# Replacing side chains on a minibinder for a HicB family protein

The starting design is a 75-residue minibinder that rests its second and third helices against a HicB family protein from *Kyrpidia spormannii*.

Target: MRFLLSGYRFKVEYQQEDDGTFTGTLDAFDIAANAPTVEELKRELAKEAVEYANEYMEEFQLYFNVPNRKHHAPYVLNVLIQDDLAGVVGLLDA

Starting design: EKIYIYALEGKLIIVFYDDGDEIVFEFEVPSDSDLKNDEKYALELISDVIKSLEERGIRLTTRKYRKLLKLIFKV

Computed backbone of the complex, before any changes:
């Protein structure tokens, strides 16, 4: 089976702060983080995406049946199918 | 308690063992086709699986969900 989920990737929007750190967001999940480098930022955003995906699955009928969150489902599944955090980082396009 | 998840003859099969009891769930996974790869169809299948498990008070671990998803998407 092909990955129909392969198109459910995250765009990372980020900016450098006055102190040299980076603040960024994932477009799909409304998740934000701050880190000293863009690479660390992506890792932190990926960790938060995994945490949200786990919450979503723990209460799937609640999350999936709320109109504001139903469209998150394919992103959640694409996060969960990854073998490790590096795989989830690979879904992030900065 | 033990949970086994596997695919057999175009079906997704989940077996739950609890205190000597065996509960078996079977779901049709359509043959490999463009319709089978429809995200809406796959999401509704997953929703139905989770609903059936919840009706019996069964919760899967993250690792078991990953295995379930890999069997449905055949990855």

Every structure and outcome here comes from computation, not from measurement.

On binder helix 2, Glu39 lies against target Leu4 and Tyr8, while Leu43, Ile46 and Ile50 cover a nonpolar patch of target Phe60, Phe64, Ala73, Pro74 and Leu77. Binder Ser47 hydrogen-bonds to target Gln61.

On helix 3, Thr62 hydrogen-bonds to target Asn54, Leu69 nestles against target Leu77 and Ile81, and Phe73 meets target Leu5.

Each round alters the current lead, initially this design, and replacements carry forward only if they improve on it. Residues belong to the binder unless marked as the target's.

## Round 1: Glu39Pro/Phe73Ala

What do proline in helix 2 and alanine in helix 3 do?

Prediction: The variant ranks far worse, with no reliable pose. Proline may disturb its helix, and alanine removes the ring that met target Leu5. Either could be responsible.

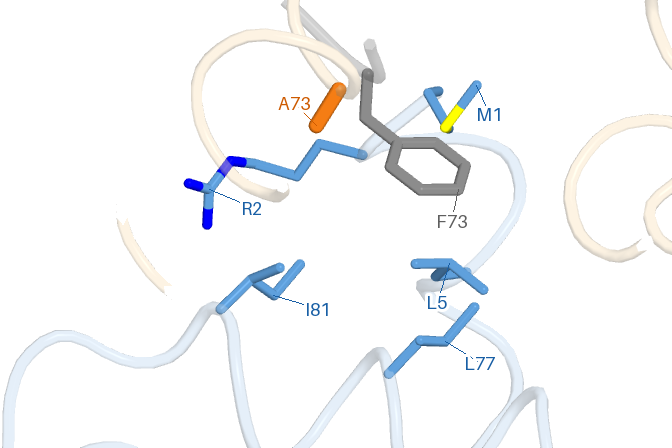
Phe73Ala near target Leu5, Leu77 and Ile81, with the old side chain gray, the new orange and target residues blue. Only one of the repeated predictions is pictured each time, with dashes for its possible hydrogen bonds; a bond that most other predictions lack is treated as absent in the text.

## Round 2: Leu43Met/Arg66Val

How do methionine and valine fare here?

Prediction: The ranking is about level, so the lead stays. Met43 keeps leucine's partners and adds target Leu77, while Val66 loses arginine's hydrogen bonds to the backbone of target Leu80 and Gln82. Gains and losses may cancel.

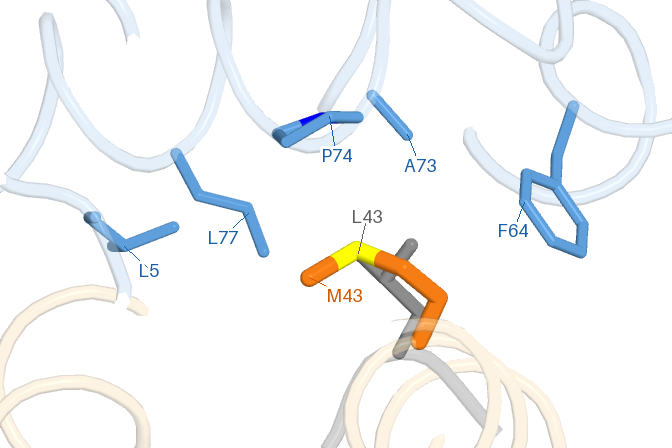
Leu43Met among target Phe64, Ala73, Pro74 and Leu77.

## Round 3: Thr62Ile/Leu69Asn

What if position 62 turns nonpolar and 69 polar?

Prediction: This is expected to hurt greatly, and the binder cannot be placed confidently. Isoleucine cannot reproduce threonine's hydrogen bond, and asparagine probably suits target Leu77 and Ile81 poorly.

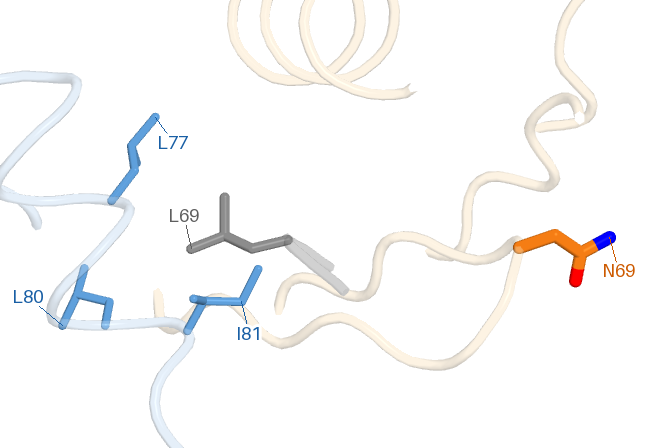
Leu69Asn, overlaid on the earlier pose, near target Leu77, Leu80 and Ile81.

## Round 4: Asp38Leu/Thr62Tyr

Do leucine and tyrosine help or hurt?

Prediction: The design is far inferior by the score, its pose uncertain. Asp38 had no lasting target contact, so crowding by tyrosine near target Asn54 is a plausible, unproven cause.

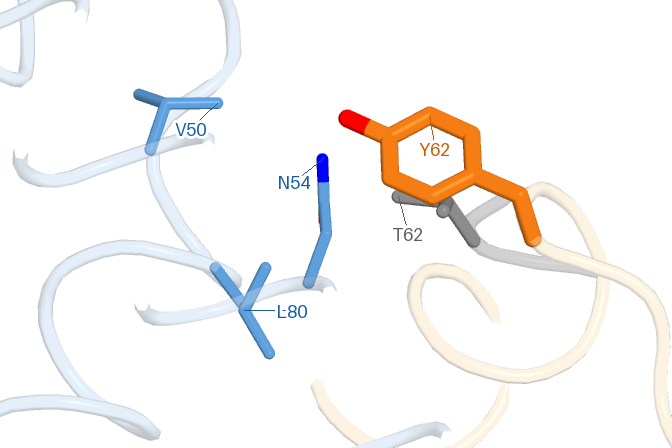
Thr62Tyr beside target Val50, Asn54 and Leu80.

## Round 5: Arg66Lys/Phe73Met

What follows from keeping charge and hydrophobicity but changing shape?

Prediction: The variant is predicted to bind worse. Lys66 touches target Leu80 but lacks arginine's hydrogen bonds to the target backbone. That loss may outweigh Met73's added contact with target Phe3.

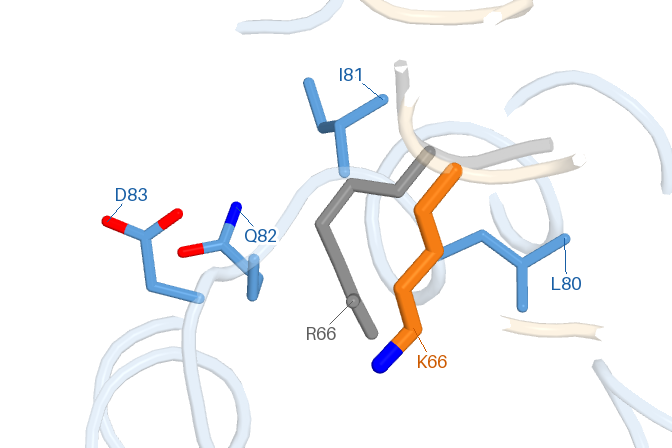
Arg66Lys beside target Leu80, Ile81, Gln82 and Asp83.

## Round 6: Glu39Trp/Leu69Ala

What happens when position 39 grows and 69 shrinks?

Prediction: The pair ranks much worse and yields no dependable complex. Tryptophan may crowd target Leu4 and Tyr8, while alanine probably leaves leucine's space unfilled.

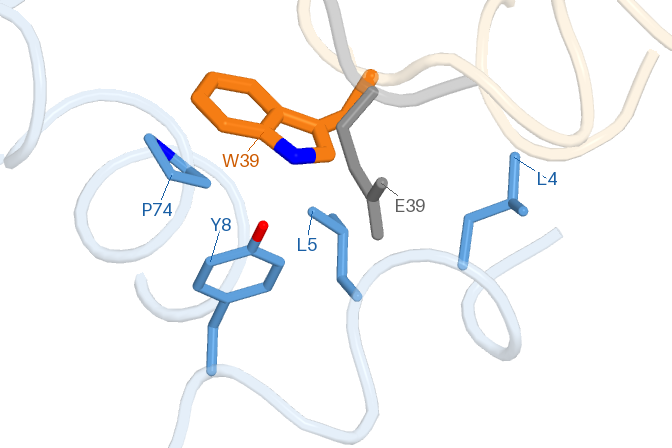
Glu39Trp near target Leu4, Tyr8 and Pro74.

## Round 7: Asn37Lys/Ser47Asn

How do lysine at 37 and asparagine at 47 compare with the lead?

Prediction: They are expected to hurt. Lys37 finds no steady partner. Asn47 still hydrogen-bonds to target Gln61, but the backbone hydrogen bond to that residue disappears, as does Leu43's contact with target Phe64.

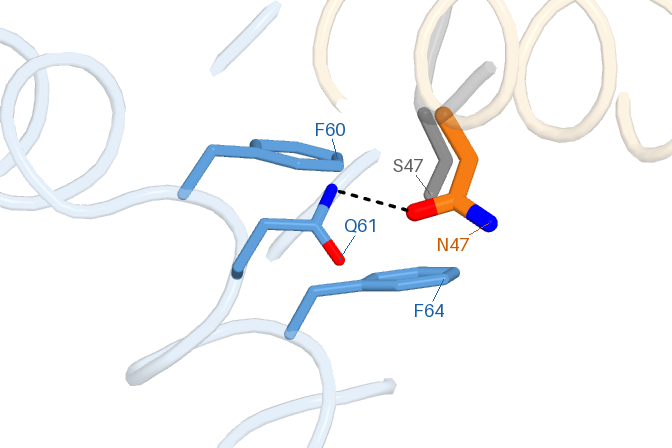
Ser47Asn beside target Phe60, Gln61 and Phe64.

## Round 8: Glu44Lys/Leu69Glu

What comes of reversing one charge and adding another?

Prediction: Far worse binding is predicted, without a trustworthy pose. Glu44 had no steady target partner, so the likelier cause is the cost of burying Glu69's charge against nonpolar side chains.

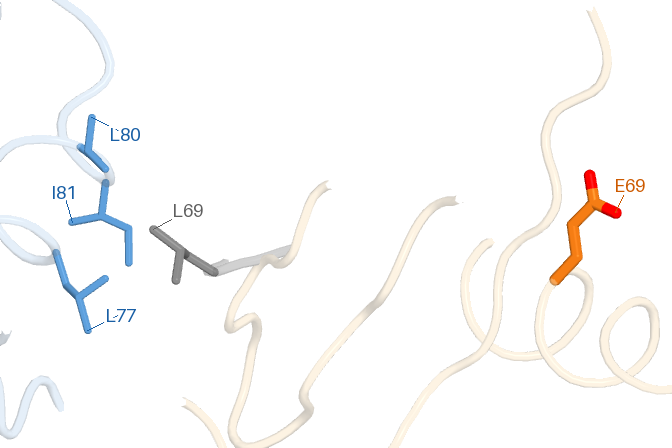
Leu69Glu, overlaid on the earlier pose, near target Leu77, Leu80 and Ile81.

## Round 9: Ser47Asn/Lys74Phe

How does Asn47 fare alongside phenylalanine at 74?

Prediction: The combination is inferior by the score. Asn47 retains serine's contacts and Phe74 only grazes target Met1, so contacts do not explain the drop. Its shared replacement with round 7 casts suspicion on asparagine.

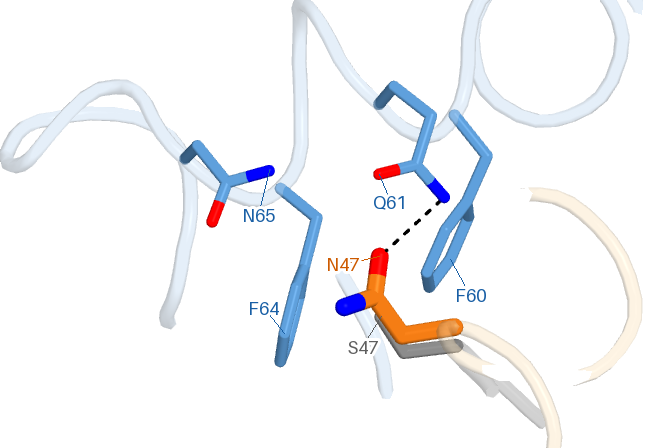
Ser47Asn near target Phe60, Gln61, Phe64 and Asn65.

## Round 10: Asp38Ser/Phe73Trp

What do a loop serine and a larger ring bring?

Prediction: The design ranks worse. Ser38 hydrogen-bonds to the backbone of target Arg2, and Trp73 adds target Phe3 and Leu77, but Thr62's bond to target Asn54 goes. Added contacts need not mean a better fit.

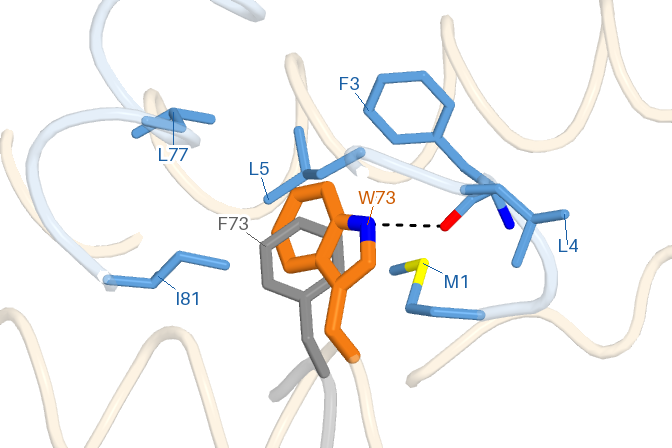
Phe73Trp among target Phe3, Leu5 and Leu77.

## Round 11: Glu39Arg/Ile50Arg

How does helix 2 take a pair of arginines?

Prediction: They are expected to hurt badly, and no convincing pose emerges. Long, charged side chains may fit poorly beside target Tyr8 and Phe60.

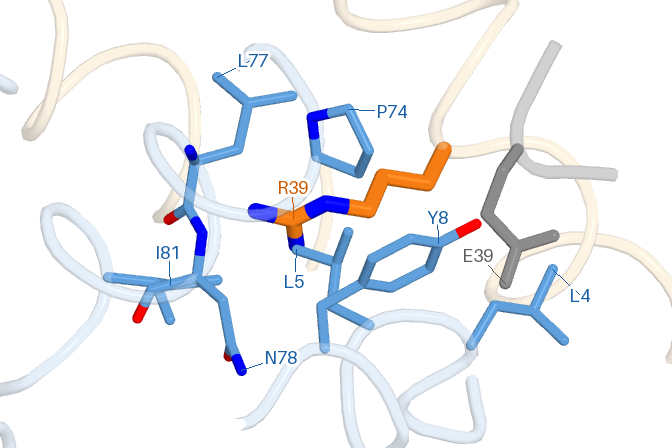
Glu39Arg, overlaid on the earlier pose, near target Leu4, Tyr8 and Pro74.

## Round 12: Ile50Glu/Leu69Phe

What about an acid at 50 and a ring at 69?

Prediction: The variant ranks far worse, its placement unresolved. Glutamate would put charge against target Phe60, and phenylalanine, though nonpolar, may be too bulky for leucine's site.

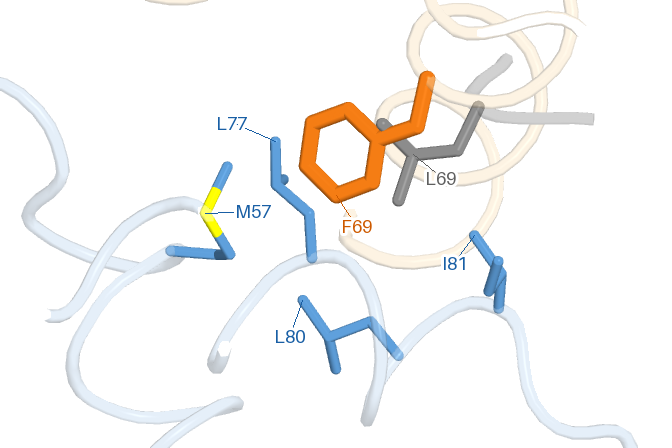
Leu69Phe among target Met57, Leu77, Leu80 and Ile81.

## Round 13: Ile50Ser/Thr61Ser

What does serine do at these positions?

Prediction: This design is predicted to bind better and becomes the current lead. Ser50 still touches target Phe60 and adds a hydrogen bond to target Gln61, while Arg59 gains a salt bridge to target Glu59. Position 61 has no steady contact before or after, making Ser50 the likelier contributor, though it is not tested alone.

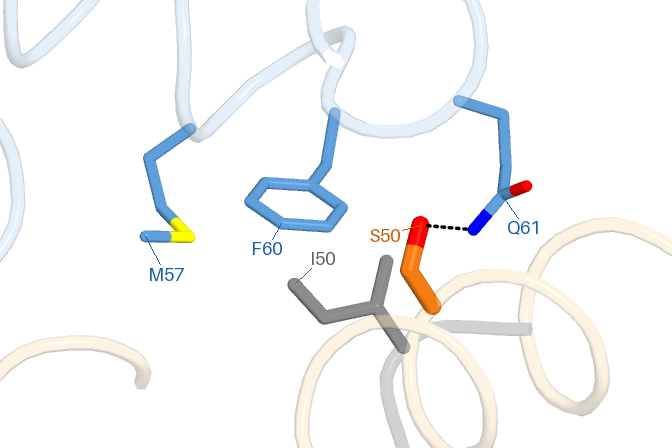
Ile50Ser beside target Met57, Phe60 and Gln61.

## Round 14: Glu39Thr/Ile46Phe

How does the new lead respond to threonine and phenylalanine?

Prediction: The result is far inferior by the score. Thr39 trades a hydrogen bond with target Tyr8 for one to the backbone of target Leu4. Phe46 keeps isoleucine's partners, but Ser47 and Ser50 leave target Phe60, suggesting that the ring props the helix away.

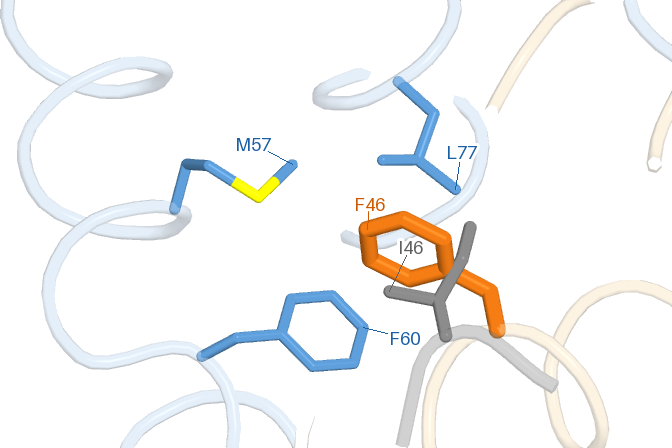
Ile46Phe against target Met57, Phe60 and Leu77.

## Round 15: Ser47Lys/Tyr65Phe

What if these positions give up their hydroxyls?

Prediction: Worse binding is expected. Lys47 loses serine's side-chain hydrogen bond to target Gln61 and its contact with target Phe60. Phe65 keeps target Met57 and adds target Leu80, so lysine seems the more probable cause.

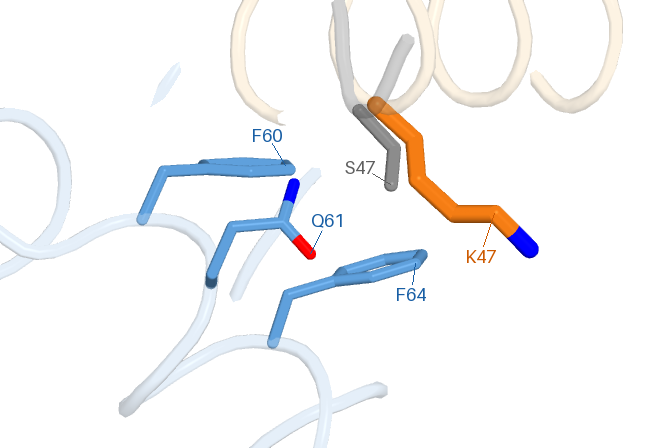
Ser47Lys beside target Phe60, Gln61 and Phe64.

## Round 16: Asp34Glu/Leu43Val

What follows from lengthening residue 34 and shortening 43?

Prediction: The variant ranks better and takes the lead. Like aspartate, Glu34 makes no lasting contact. Val43 keeps target Phe64 and Ala73 and exchanges target Leu77 for Pro74, while Phe73 gains target Phe3 and Ile81. The smaller residue may let the binder settle differently.

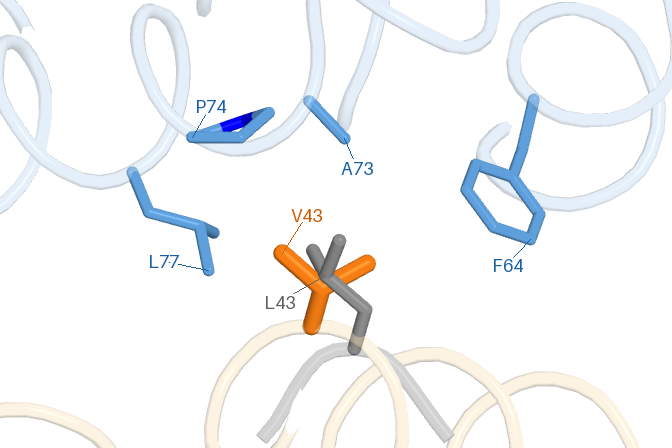
Leu43Val among target Phe64, Ala73, Pro74 and Leu77.

## Round 17: Glu39Ala/Thr62Ala

How does alanine fare at both positions?

Prediction: The design is superior by the score, and both replacements carry forward. Ala39 loses the hydrogen bond to target Tyr8 but still touches that residue and target Pro74. Ala62 leaves target Leu80 for target Asn54 and Glu58, making a backbone hydrogen bond to the latter. Small side chains may allow a closer approach, though neither earns credit alone.

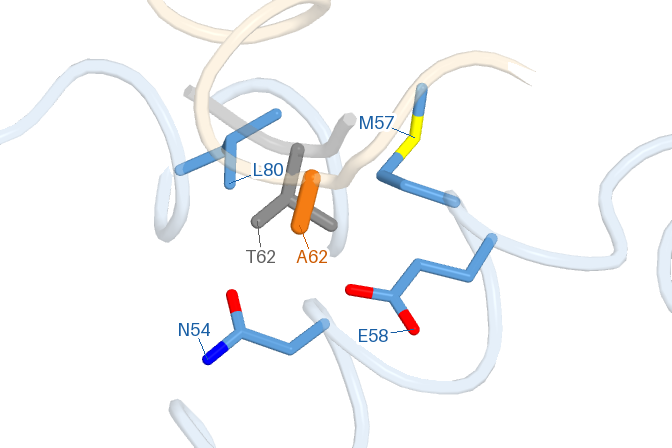
Thr62Ala near target Asn54, Met57, Glu58 and Leu80.

## Round 18: Ala39Gly/Leu69Ala

What happens when positions 39 and 69 both shrink?

Prediction: Much worse binding is predicted. Gly39 only brushes target Tyr8, Ala69 scarcely reaches target Ile81, and Ser47 stops hydrogen-bonding to target Gln61. Useful packing has probably been removed, and glycine may also loosen the helix.

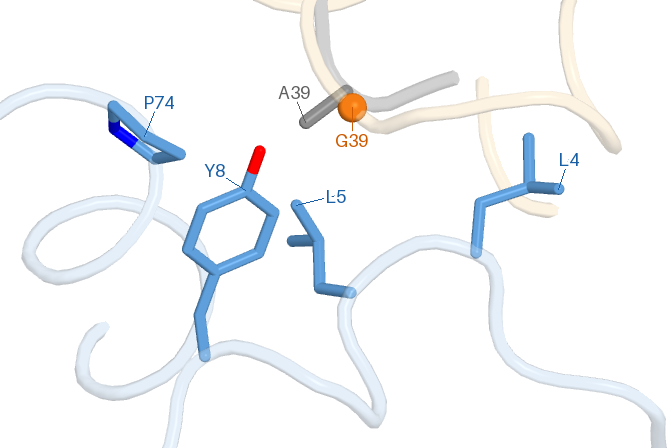
Ala39Gly near target Leu4, Leu5, Tyr8 and Pro74.

## Round 19: Glu54Leu/Phe73Leu

What does leucine do at these sites?

Prediction: The pair ranks worse. Leu54 touches target Gln61 as glutamate did, whereas Leu73 keeps target Ile81 but loses target Phe3. The missing aromatic contact may explain the decline.

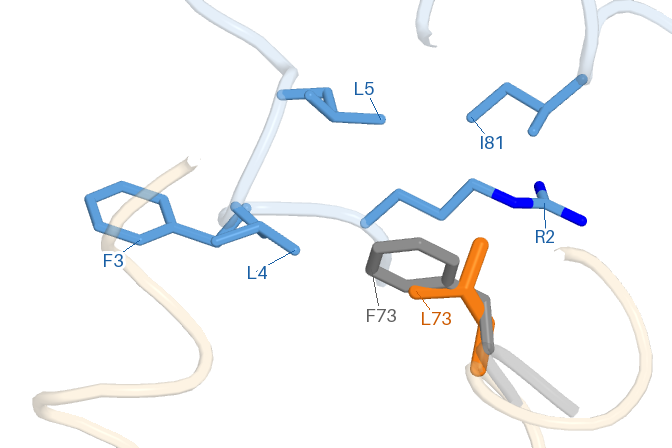
Phe73Leu near target Phe3, Leu5 and Ile81.

## The final design: Asp34Glu/Glu39Ala/Leu43Val/Ile50Ser/Thr61Ser/Thr62Ala

The overall best is the round 17 design, which also carries the replacements from rounds 13 and 16. It ranks far better than the start, with a confidently predicted interface.

Final design: EKIYIYALEGKLIIVFYDDGDEIVFEFEVPSDSELKNDAKYAVELISDVSKSLEERGIRLSARKYRKLLKLIFKV

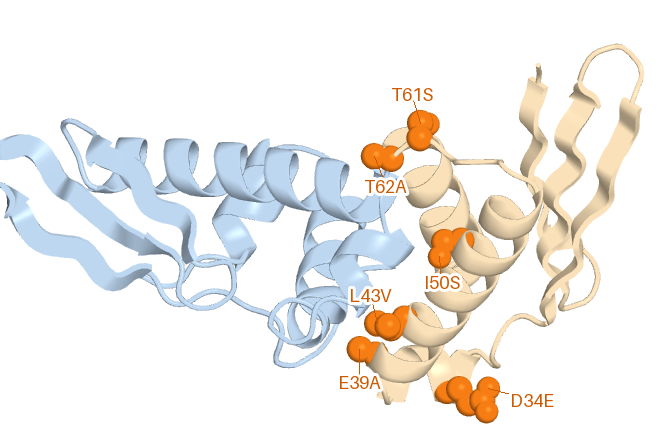
The final complex, with the target pale blue, the binder pale orange and side chains that differ from the start as orange spheres.

## What this target wants

The predictions favor a nonpolar core: Val43 and Ile46 on the patch around target Phe60, Phe64 and Pro74, Leu69 against target Leu77, Leu80 and Ile81, and Phe73 against target Phe3 and Ile81.

Around it, they favor serines at 47 and 50 to hydrogen-bond with target Gln61, arginine at 66 to reach the target backbone, and alanines at 39 and 62. Arg59 and Lys70, never varied, form salt bridges with target Glu59 and Asp83.

Because replacements come in pairs, advice on single positions is inferred. The predictions disfavor replacing Leu69 or Phe73, enlarging residues 46, 47 or 62, placing charge at 50, and using proline, glycine, threonine, tryptophan or arginine at 39.